# Mutational analysis of a minibinder against a creatinase N-terminal domain

The target is a creatinase N-terminal domain-containing protein from Synergistota.

Target sequence: MPAEHVWKRVEGVREALGKSDAEALVLFVFEGANWESMYYLTGFRGTSSAAVVTKKDAFLITDGRYLSQAQLQSPFTIVPQGQRHRNDTA

Starting binder sequence: HEEEEEEEETVRRFQAALLGIAKALKKGKKGALAAAIFQIKGPTKKVAKLILKSVDKAIKKVKKSSSPLAPFALRFLKKLLRFLPTALDILLSQ

This is the structural model for those sequences.
């Protein structure tokens, strides 16, 4: 899925956040359901993930087995489940 | 004082979202899984702990339930516990 399509959908989420007092939207995938919404929003086709979209950033959380797939399929910042993202300016 | 009220409201909104998802799953609606979207106003460490505790309490209640919805609710709550701590850590770092 082209990254520009993903960012357009993220723009829609951020517009909705601006209409509320929320700072972030958190999306979770259930196996067999909701994976279509995750794919639509992030480009990630996996069945075990969560997404966090803030006004400035976008993160996709998955377990270590799917980190490489997520990096290929989604332009979101990929975060391993159970670890804080460590994206320093290094 | 005002900060405490915002924290309590954030927890209440999360708990209401869990209840809404459980009710929609009771009706067999797959659209309920799209309602697994939580709008969160930047949590504190205290709020993050309360949110996780709410999920743990809900799991304990579901495990004791004889409702035909219990298996579905349990799978959702376990999925939440797999990813919610990391999501909260991200939000705390914002």
């Amino acid at each position: 899925m082209p990254a520009e399509h993903v960012w357009k959908r993220v723009e829609g989420v951020r517009e909705a956040l601006g209409k509320s007092d929320a700072e972030a939207l958190v999306l979770f995938v259930f196996e067999g359901a909701n994976w279509e919404s995750m794919y639509y929003l992030t480009g990630f086709r996996g069945t075990s993930s969560a997404a966090v979209v803030t006004k400035k950033d976008a993160f996709l959380i998955t377990d270590g087995r799917y980190l490489s797939q997520a990096q290929l399929q989604s332009p979101f910042t990929i975060v391993p489940q159970g670890q804080r993202h460590r994206n320093d300016t290094a | 004082h005002e900060e405490e009220e915002e924290e309590e409201e954030t927890v209440r909104r999360f708990q209401a979202a869990l209840l809404g998802i459980a009710k929609a799953l009771k009706k067999g609606k797959k659209g309920a899984l799209a309602a697994a979207i939580f709008q969160i106003k930047g949590p504190t460490k205290k709020v993050a702990k309360l949110i996780l505790k709410s999920v743990d309490k809900a799991i304990k209640k579901v495990k004791k339930s004889s409702s035909p919805l219990a298996p579905f609710a349990l799978r959702f709550l376990k999925k939440l516990l797999r990813f919610l701590p990391t999501a909260l850590d991200i939000l705390l770092s914002q």

All structures and binding effects described here are computed predictions rather than laboratory measurements.

## The binder's strand and its surroundings

Round 1 mutates binder Gln39 to Val, and the variant looks like neither a better nor a worse predicted binder than the starting design. Glutamine rests against target Ala22, whereas the shorter valine only grazes Ala22 and Ala24. This light contact seems to matter little, and the mutation is not kept.

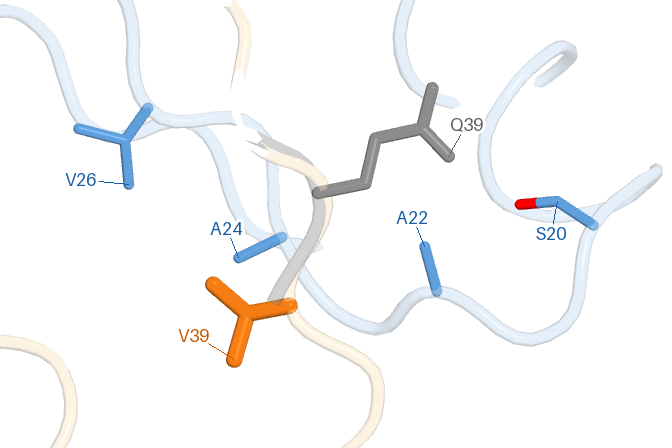
Binder Gln39 to Val near target Ser20, Ala22, Ala24 and Val26, with the old side chain gray, the new one orange and target residues blue. In every panel, a dashed line is a polar contact in that particular model; some don't hold up in repeat predictions, and the text doesn't count them.

Round 2 combines Leu33 to Val with Leu84 to Gln. In this model, the pair appears to leave the binder far worse at binding, with no reliable pose. Loop residue Leu33 had packed against target Phe30, Ala33 and Asn34, and helical Leu84 against target Phe28. Shortening one leucine and making the other polar could each weaken hydrophobic packing.

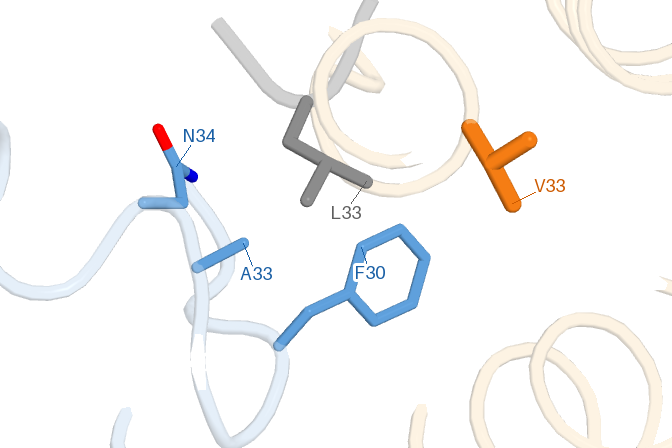
Binder Leu33 to Val, overlaid on the earlier pose, beside target Phe30, Ala33 and Asn34.

In round 3, Glu6 to Lys yields predicted binding equivalent to the running best. Neither side chain, on the binder's first helix, holds a steady target contact, which may be why the charge reversal is tolerated. Glu6 stays.

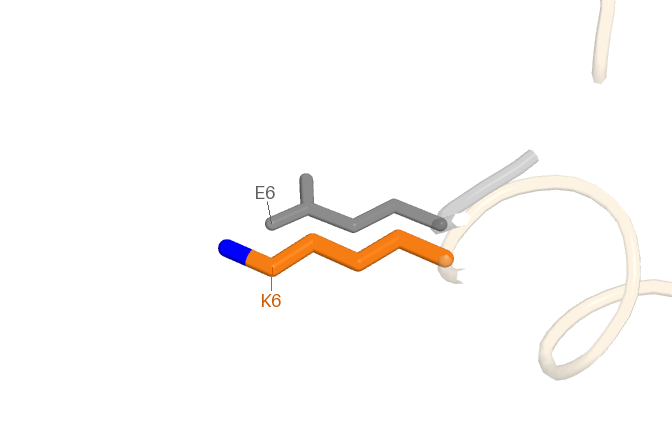
Binder Glu6 to Lys, with no target residue close enough to draw.

For round 4, Phe38 to Tyr with Ala87 to Glu, the prediction is a much worse binder that lacks a dependable pose. Phe38 had paired its backbone with target Val26 and packed against Phe28. Binder Ala87, on the third helix, had just reached target Val26, Val52 and Ile61. A hydroxyl or, especially, a carboxylate would be costly to bury in such nonpolar surroundings.

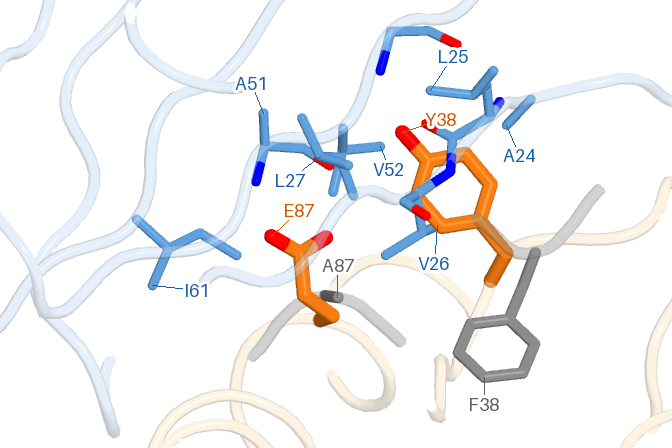
Binder Phe38 to Tyr and Ala87 to Glu, overlaid on the earlier pose, near target Val26, Val52 and Ile61.

Round 5 brings Arg13 to Lys, Leu33 to Phe, Arg82 to Asn and Leu84 to Phe, together likely a setback. Again no pose is trustworthy. Binder Arg13 had only brushed target Asp21, but Arg82 had formed a salt bridge with target Asp63 that asparagine cannot reproduce. The phenylalanines may also crowd the leucines' sites near target Phe30 and Phe28. The starting design remains the running best.

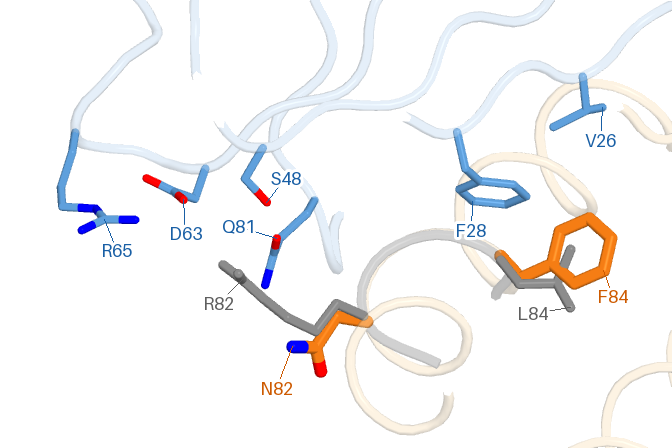
Binder Arg82 to Asn and Leu84 to Phe near target Phe28, Asp63, Arg65 and Gln81.

## The ends of the binder's strand

Round 6 introduces Ala34 to Ser, Gln39 to Val, Gly42 to Arg and Phe72 to Tyr. The variant looks like a better predicted binder and becomes the running best. Binder Ala34 had scarcely met target Asn34, while Ser34 makes a backbone hydrogen bond with target Phe30. Past the strand's other end, Arg42 forms salt bridges with target Asp21 and Glu23, which glycine could not. Val39 touches the target only lightly, and position 72 has no steady contact before or after. Securing both ends of the strand may help, but no single mutation can be credited.

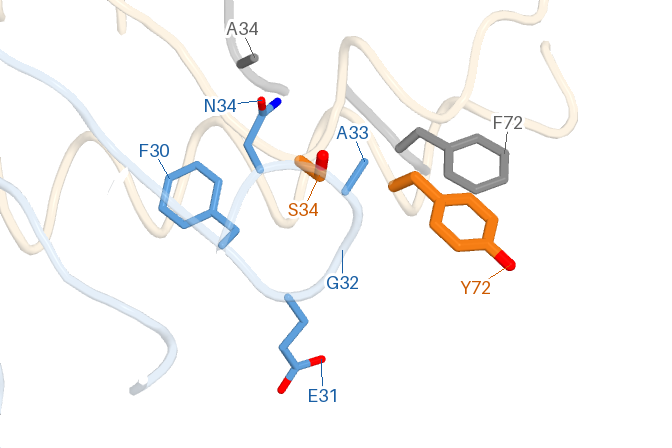
Binder Ala34 to Ser and Phe72 to Tyr, with the old binder overlaid on the new pose, near target Phe30, Glu31, Ala33 and Asn34.

In round 7, the model suggests that Ala35 to Lys leaves the binder better at binding, and it is carried forward. Alanine, at the start of the strand, had packed against target Val29 and Asn34, yet lysine has no steady contact here. Binder Leu33 gains a backbone hydrogen bond to target Asn34, so the benefit may be indirect.

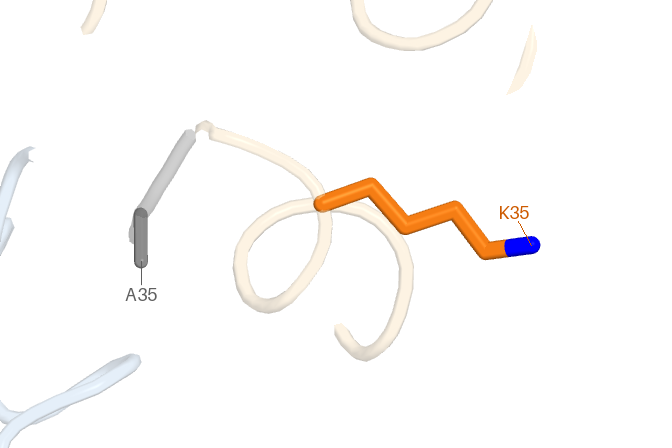
Binder Ala35 to Lys, with the old binder overlaid on the new pose and no target residue close enough to draw.

## The strand and helices of the binder

Round 8 applies Ile40 to Tyr, Tyr72 to Met, Arg82 to Lys and Ile90 to Met, yielding a looser predicted binder. Ile40's backbone bonds to target Glu23 and Ala24 give way to tyrosine packing against Ser20 and Ala22. Binder Ala36 loses its backbone pairing with target Phe28 and binder Ile37 now pairs with target Val26, suggesting that the strand has slipped. Met72 lacks the contact with target Phe30 that Tyr72 has acquired, and Met90 trades target Ile61 for Val52 and His85. A salt bridge from Lys82 to target Asp63 evidently does not compensate.

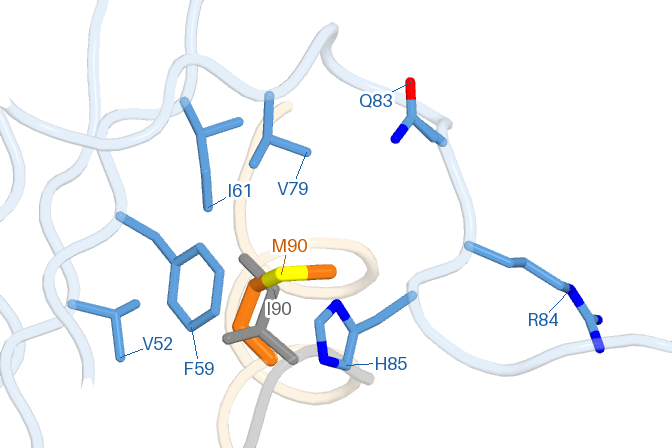
Binder Ile90 to Met among target Val52, Phe59, Ile61, Val79 and His85.

The prediction for round 9, Leu80 to Phe, is a far worse binder. Both side chains pack against target Phe28 from the binder's third helix, so the contacts do not explain the loss. Leu80 stays.

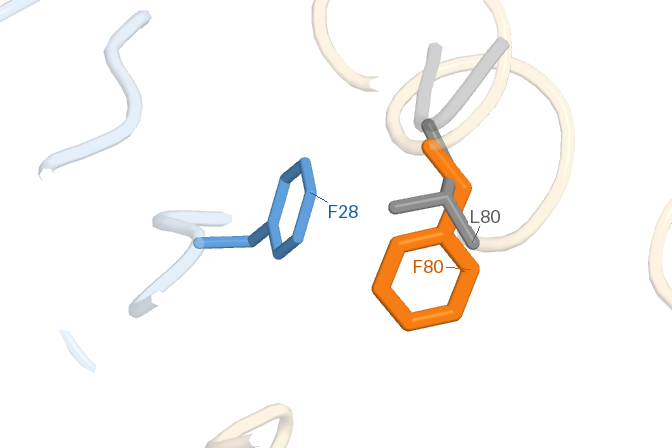
Binder Leu80 to Phe beside target Phe28.

Round 10, Phe38 to Met with Phe76 to Leu, is likely a large setback. Met38 keeps the backbone bond to target Val26 and packs against it. Binder Phe76 had reached both target Phe28 and Phe30, but leucine reaches only Phe30. Removing broad, rigid rings may loosen this aromatic cluster, although either mutation could be responsible.

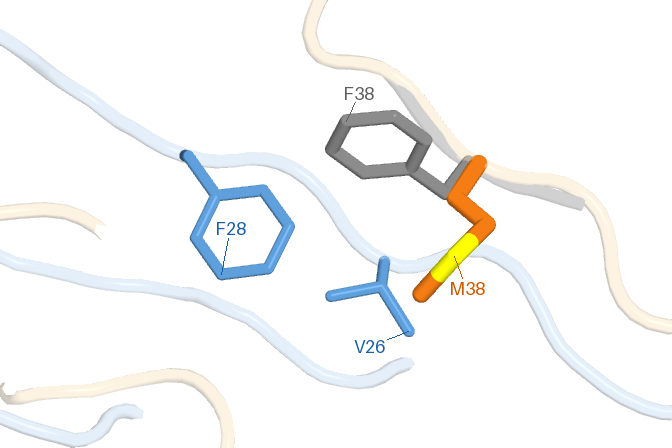
Binder Phe38 to Met near target Val26 and Phe28.

Round 11 mutates Ala36 to Arg, and the variant looks like a much worse predicted binder than the running best. The backbone bond to target Phe28 survives, but the side chain leaves that ring for target Asn34, and binder Leu33 loses its hydrogen bond to Asn34. This strand position probably has too little room for a long, charged residue.

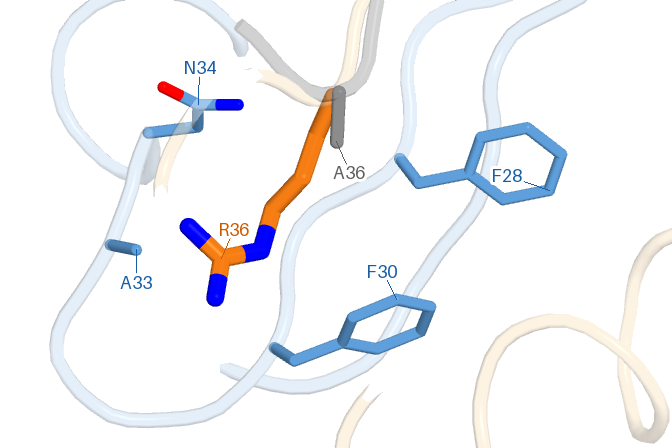
Binder Ala36 to Arg near target Phe28, Phe30, Ala33 and Asn34.

Round 12 pairs Lys46 to Arg with Pro85 to Ser. In this model they appear to improve binding, and both are carried forward. Neither position steadily touches the target before or after. Elsewhere, binder Ser34 regains its backbone bond to target Phe30, packs against target Ala33 and hydrogen-bonds to Asn34, while binder Leu33 loses its bond to Asn34. Removing a proline might regularize the third helix, but the two mutations are not tested separately.

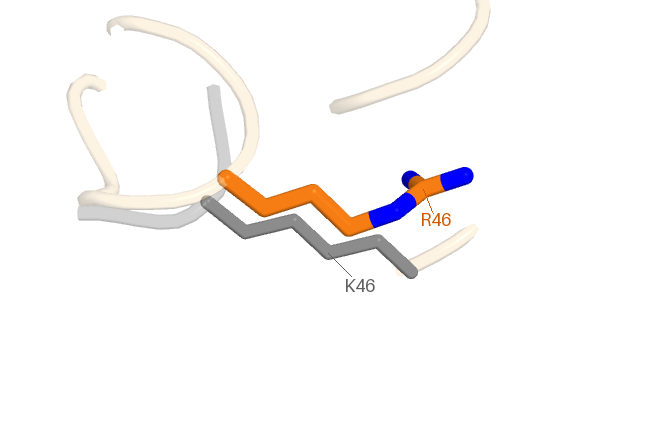
Binder Lys46 to Arg, with no target residue close enough to draw.

## The target's sheet and its hydrophobic face

In round 13, Lys35 to Val, Phe38 to Leu, Ile40 to Val and Phe83 to Gly yield a far looser predicted binder. Binder Phe83 had filled a broad site lined by target Phe28, Ser48, Ser49, Ala50, Ile61, Thr62 and Gln81, which glycine leaves almost empty. Binder positions 38 and 40 lose their backbone pairing. Lys35, which by now packs against target Val29 and Asn34 and hydrogen-bonds to Ser37, gives way to a valine backbone-bonded to target Phe28. Both the cavity and the displaced strand probably contribute.

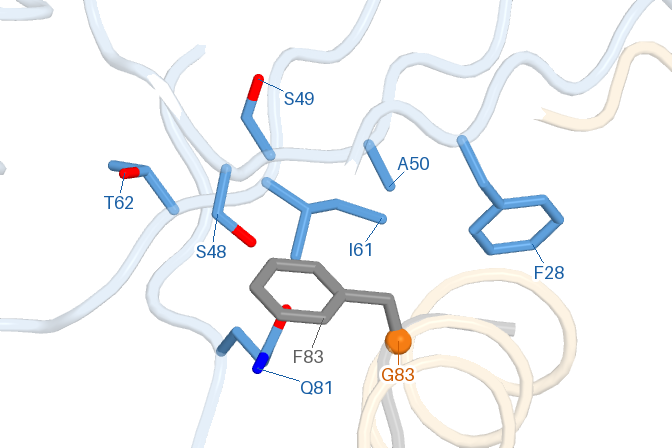
Binder Phe83 to Gly amid target Phe28, Ser48, Ser49, Ala50, Ile61, Thr62 and Gln81.

Round 14 combines Gly31 to Tyr, Phe38 to Thr, Ile40 to Asn and Ile90 to Thr, and the prediction is a much worse binder. Thr38 and Asn40 lose the backbone bonds to target Val26, Glu23 and Ala24. Binder Ile90 had covered target Phe59, Ile61, Val79 and His85, while threonine retains only Phe59. Tyr31 gives up glycine's faint contact with target Asn34. Smaller, polar side chains seem ill suited to this hydrophobic face.

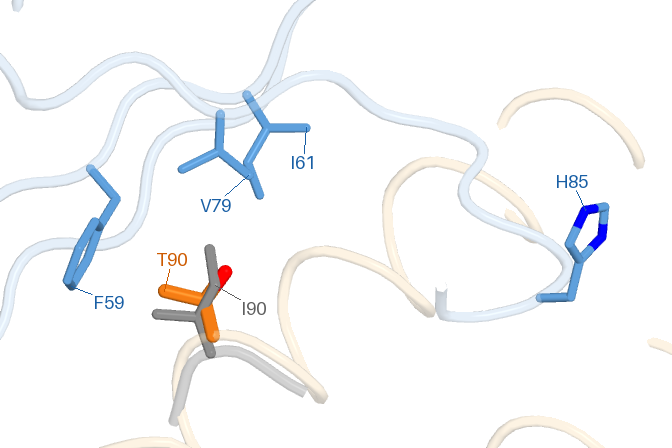
Binder Ile90 to Thr near target Phe59, Ile61, Val79 and His85.

Round 15, Arg13 to Asn with Ile37 to Thr, is likely a wash and is not kept. Binder position 13 has no steady contact either way. Thr37 still packs against target Leu25 but loses Leu27, and its branched, strand-favoring shape may be enough here.

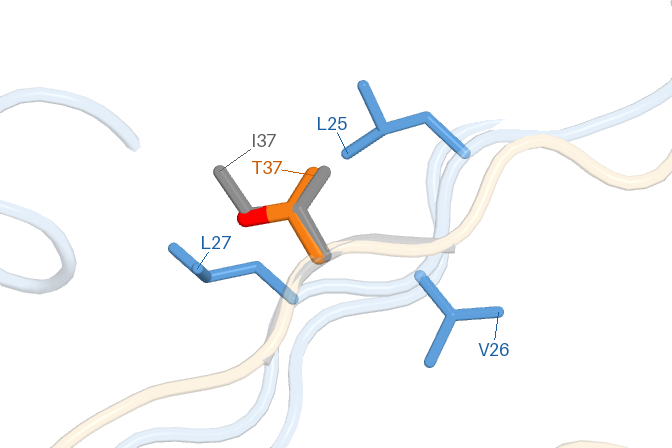
Binder Ile37 to Thr beside target Leu25, Val26 and Leu27.

Round 16 makes Ala36 to Tyr, Phe38 to Tyr, Leu80 to Ile and Arg82 to Asn. The variant looks like a far worse predicted binder. Both tyrosines keep their backbone bonds, Ile80 stays against target Phe28, and Asn82 stays against target Gln81. However, Tyr36 presses on target Phe28 and Asn34, Tyr38 shifts its packing from target Val26 to Phe28, and binder Ser34 loses its hydrogen bonds. As in round 11, bulk at position 36 may disturb the preceding loop.

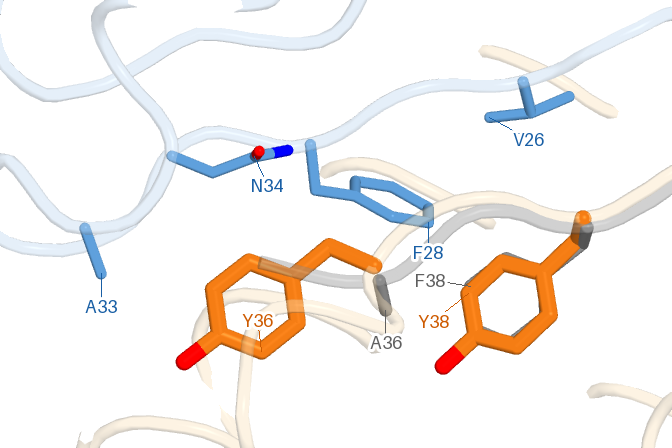
Binder Ala36 to Tyr and Phe38 to Tyr near target Val26, Phe28, Ala33 and Asn34.

## The rim of the interface

Round 17 joins Lys41 to Arg with Leu80 to Phe, which in this model leave binding no better or worse. Arg41 keeps lysine's packing against target Ala22 and adds a salt bridge to Asp21 and a backbone bond to Glu23. Phe80, like leucine, contacts target Phe28. Given round 9, either Arg41 offsets a penalty or the mutations from round 12 make phenylalanine tolerable. Neither new mutation is kept.

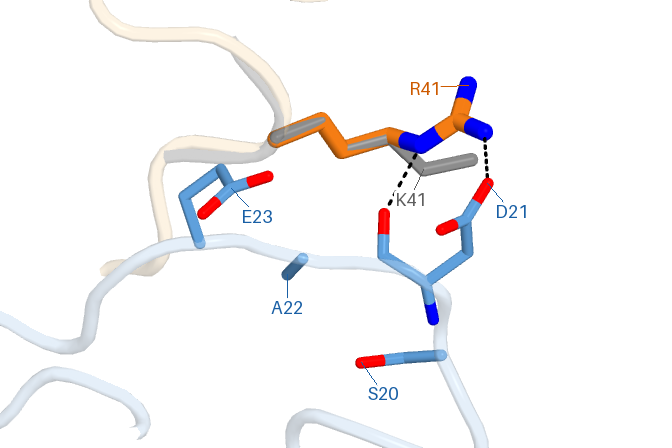
Binder Lys41 to Arg near target Ser20, Asp21, Ala22 and Glu23.

In round 18, Arg82 to Tyr and Ser93 to Ala yield predicted binding equivalent to the running best, which stands. Tyr82 keeps arginine's contact with target Gln81 and adds Gln83. Ala93 loses serine's marginal contacts with target His85 and Asn87, and binder Ile90 no longer packs against His85. These peripheral exchanges appear to matter little, or to cancel.

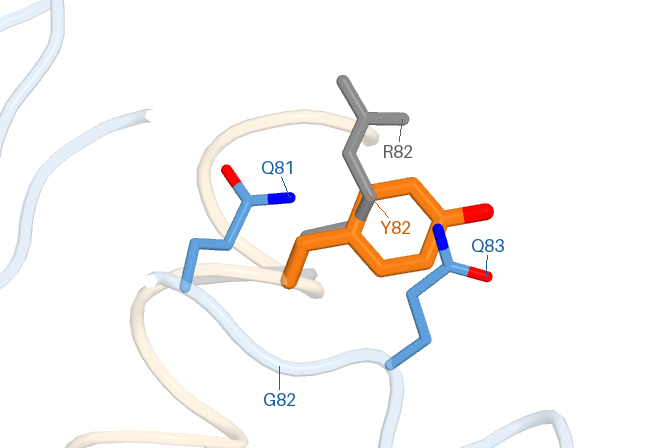
Binder Arg82 to Tyr beside target Gln81, Gly82 and Gln83.

## What the target wants from a binder

The overall best is the round 12 design, with a confidently modelled interface and far better predicted binding than the start. It carries Ala34 to Ser, Ala35 to Lys, Gln39 to Val, Gly42 to Arg, Lys46 to Arg, Phe72 to Tyr and Pro85 to Ser.

Its sequence is: HEEEEEEEETVRRFQAALLGIAKALKKGKKGALSKAIFVIKRPTKRVAKLILKSVDKAIKKVKKSSSPLAPYALRFLKKLLRFLSTALDILLSQ

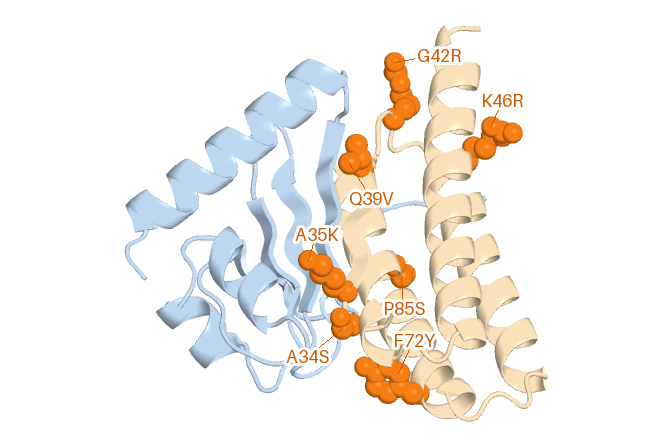
The whole final complex, with the target pale blue, the binder pale orange and the side chains that differ from the start as orange spheres.

The predictions favor a binder that extends the target's sheet, with binder Ala36, Phe38 and Ile40 pairing their backbones with target Phe28, Val26, and Glu23 and Ala24, respectively. Position 36 should stay small. Phenylalanine at 38 and isoleucine at 40 are the safest choices, since every variant replacing them fares worse, though always alongside other mutations. At the strand's start, the predictions favor polar residues, with binder Ser34 and Lys35 hydrogen-bonding around target Phe30, Asn34 and Ser37.

They also favor a hydrophobic helix face laid over the sheet. Binder Phe76 and Leu80 cover target Phe28, Tyr72 and Phe76 meet target Phe30, Phe83 fills the site between target Phe28 and Ile61, and Ile90 covers target Phe59, Ile61 and Val79. Binder positions 6, 13, 37, 39, 82 and 93 appear more tolerant, and an added salt bridge does not reliably improve predicted binding. The changes to avoid are bulk at position 36, shifts in strand pairing, loss of the large aromatic side chains, and polar or charged groups on the buried face.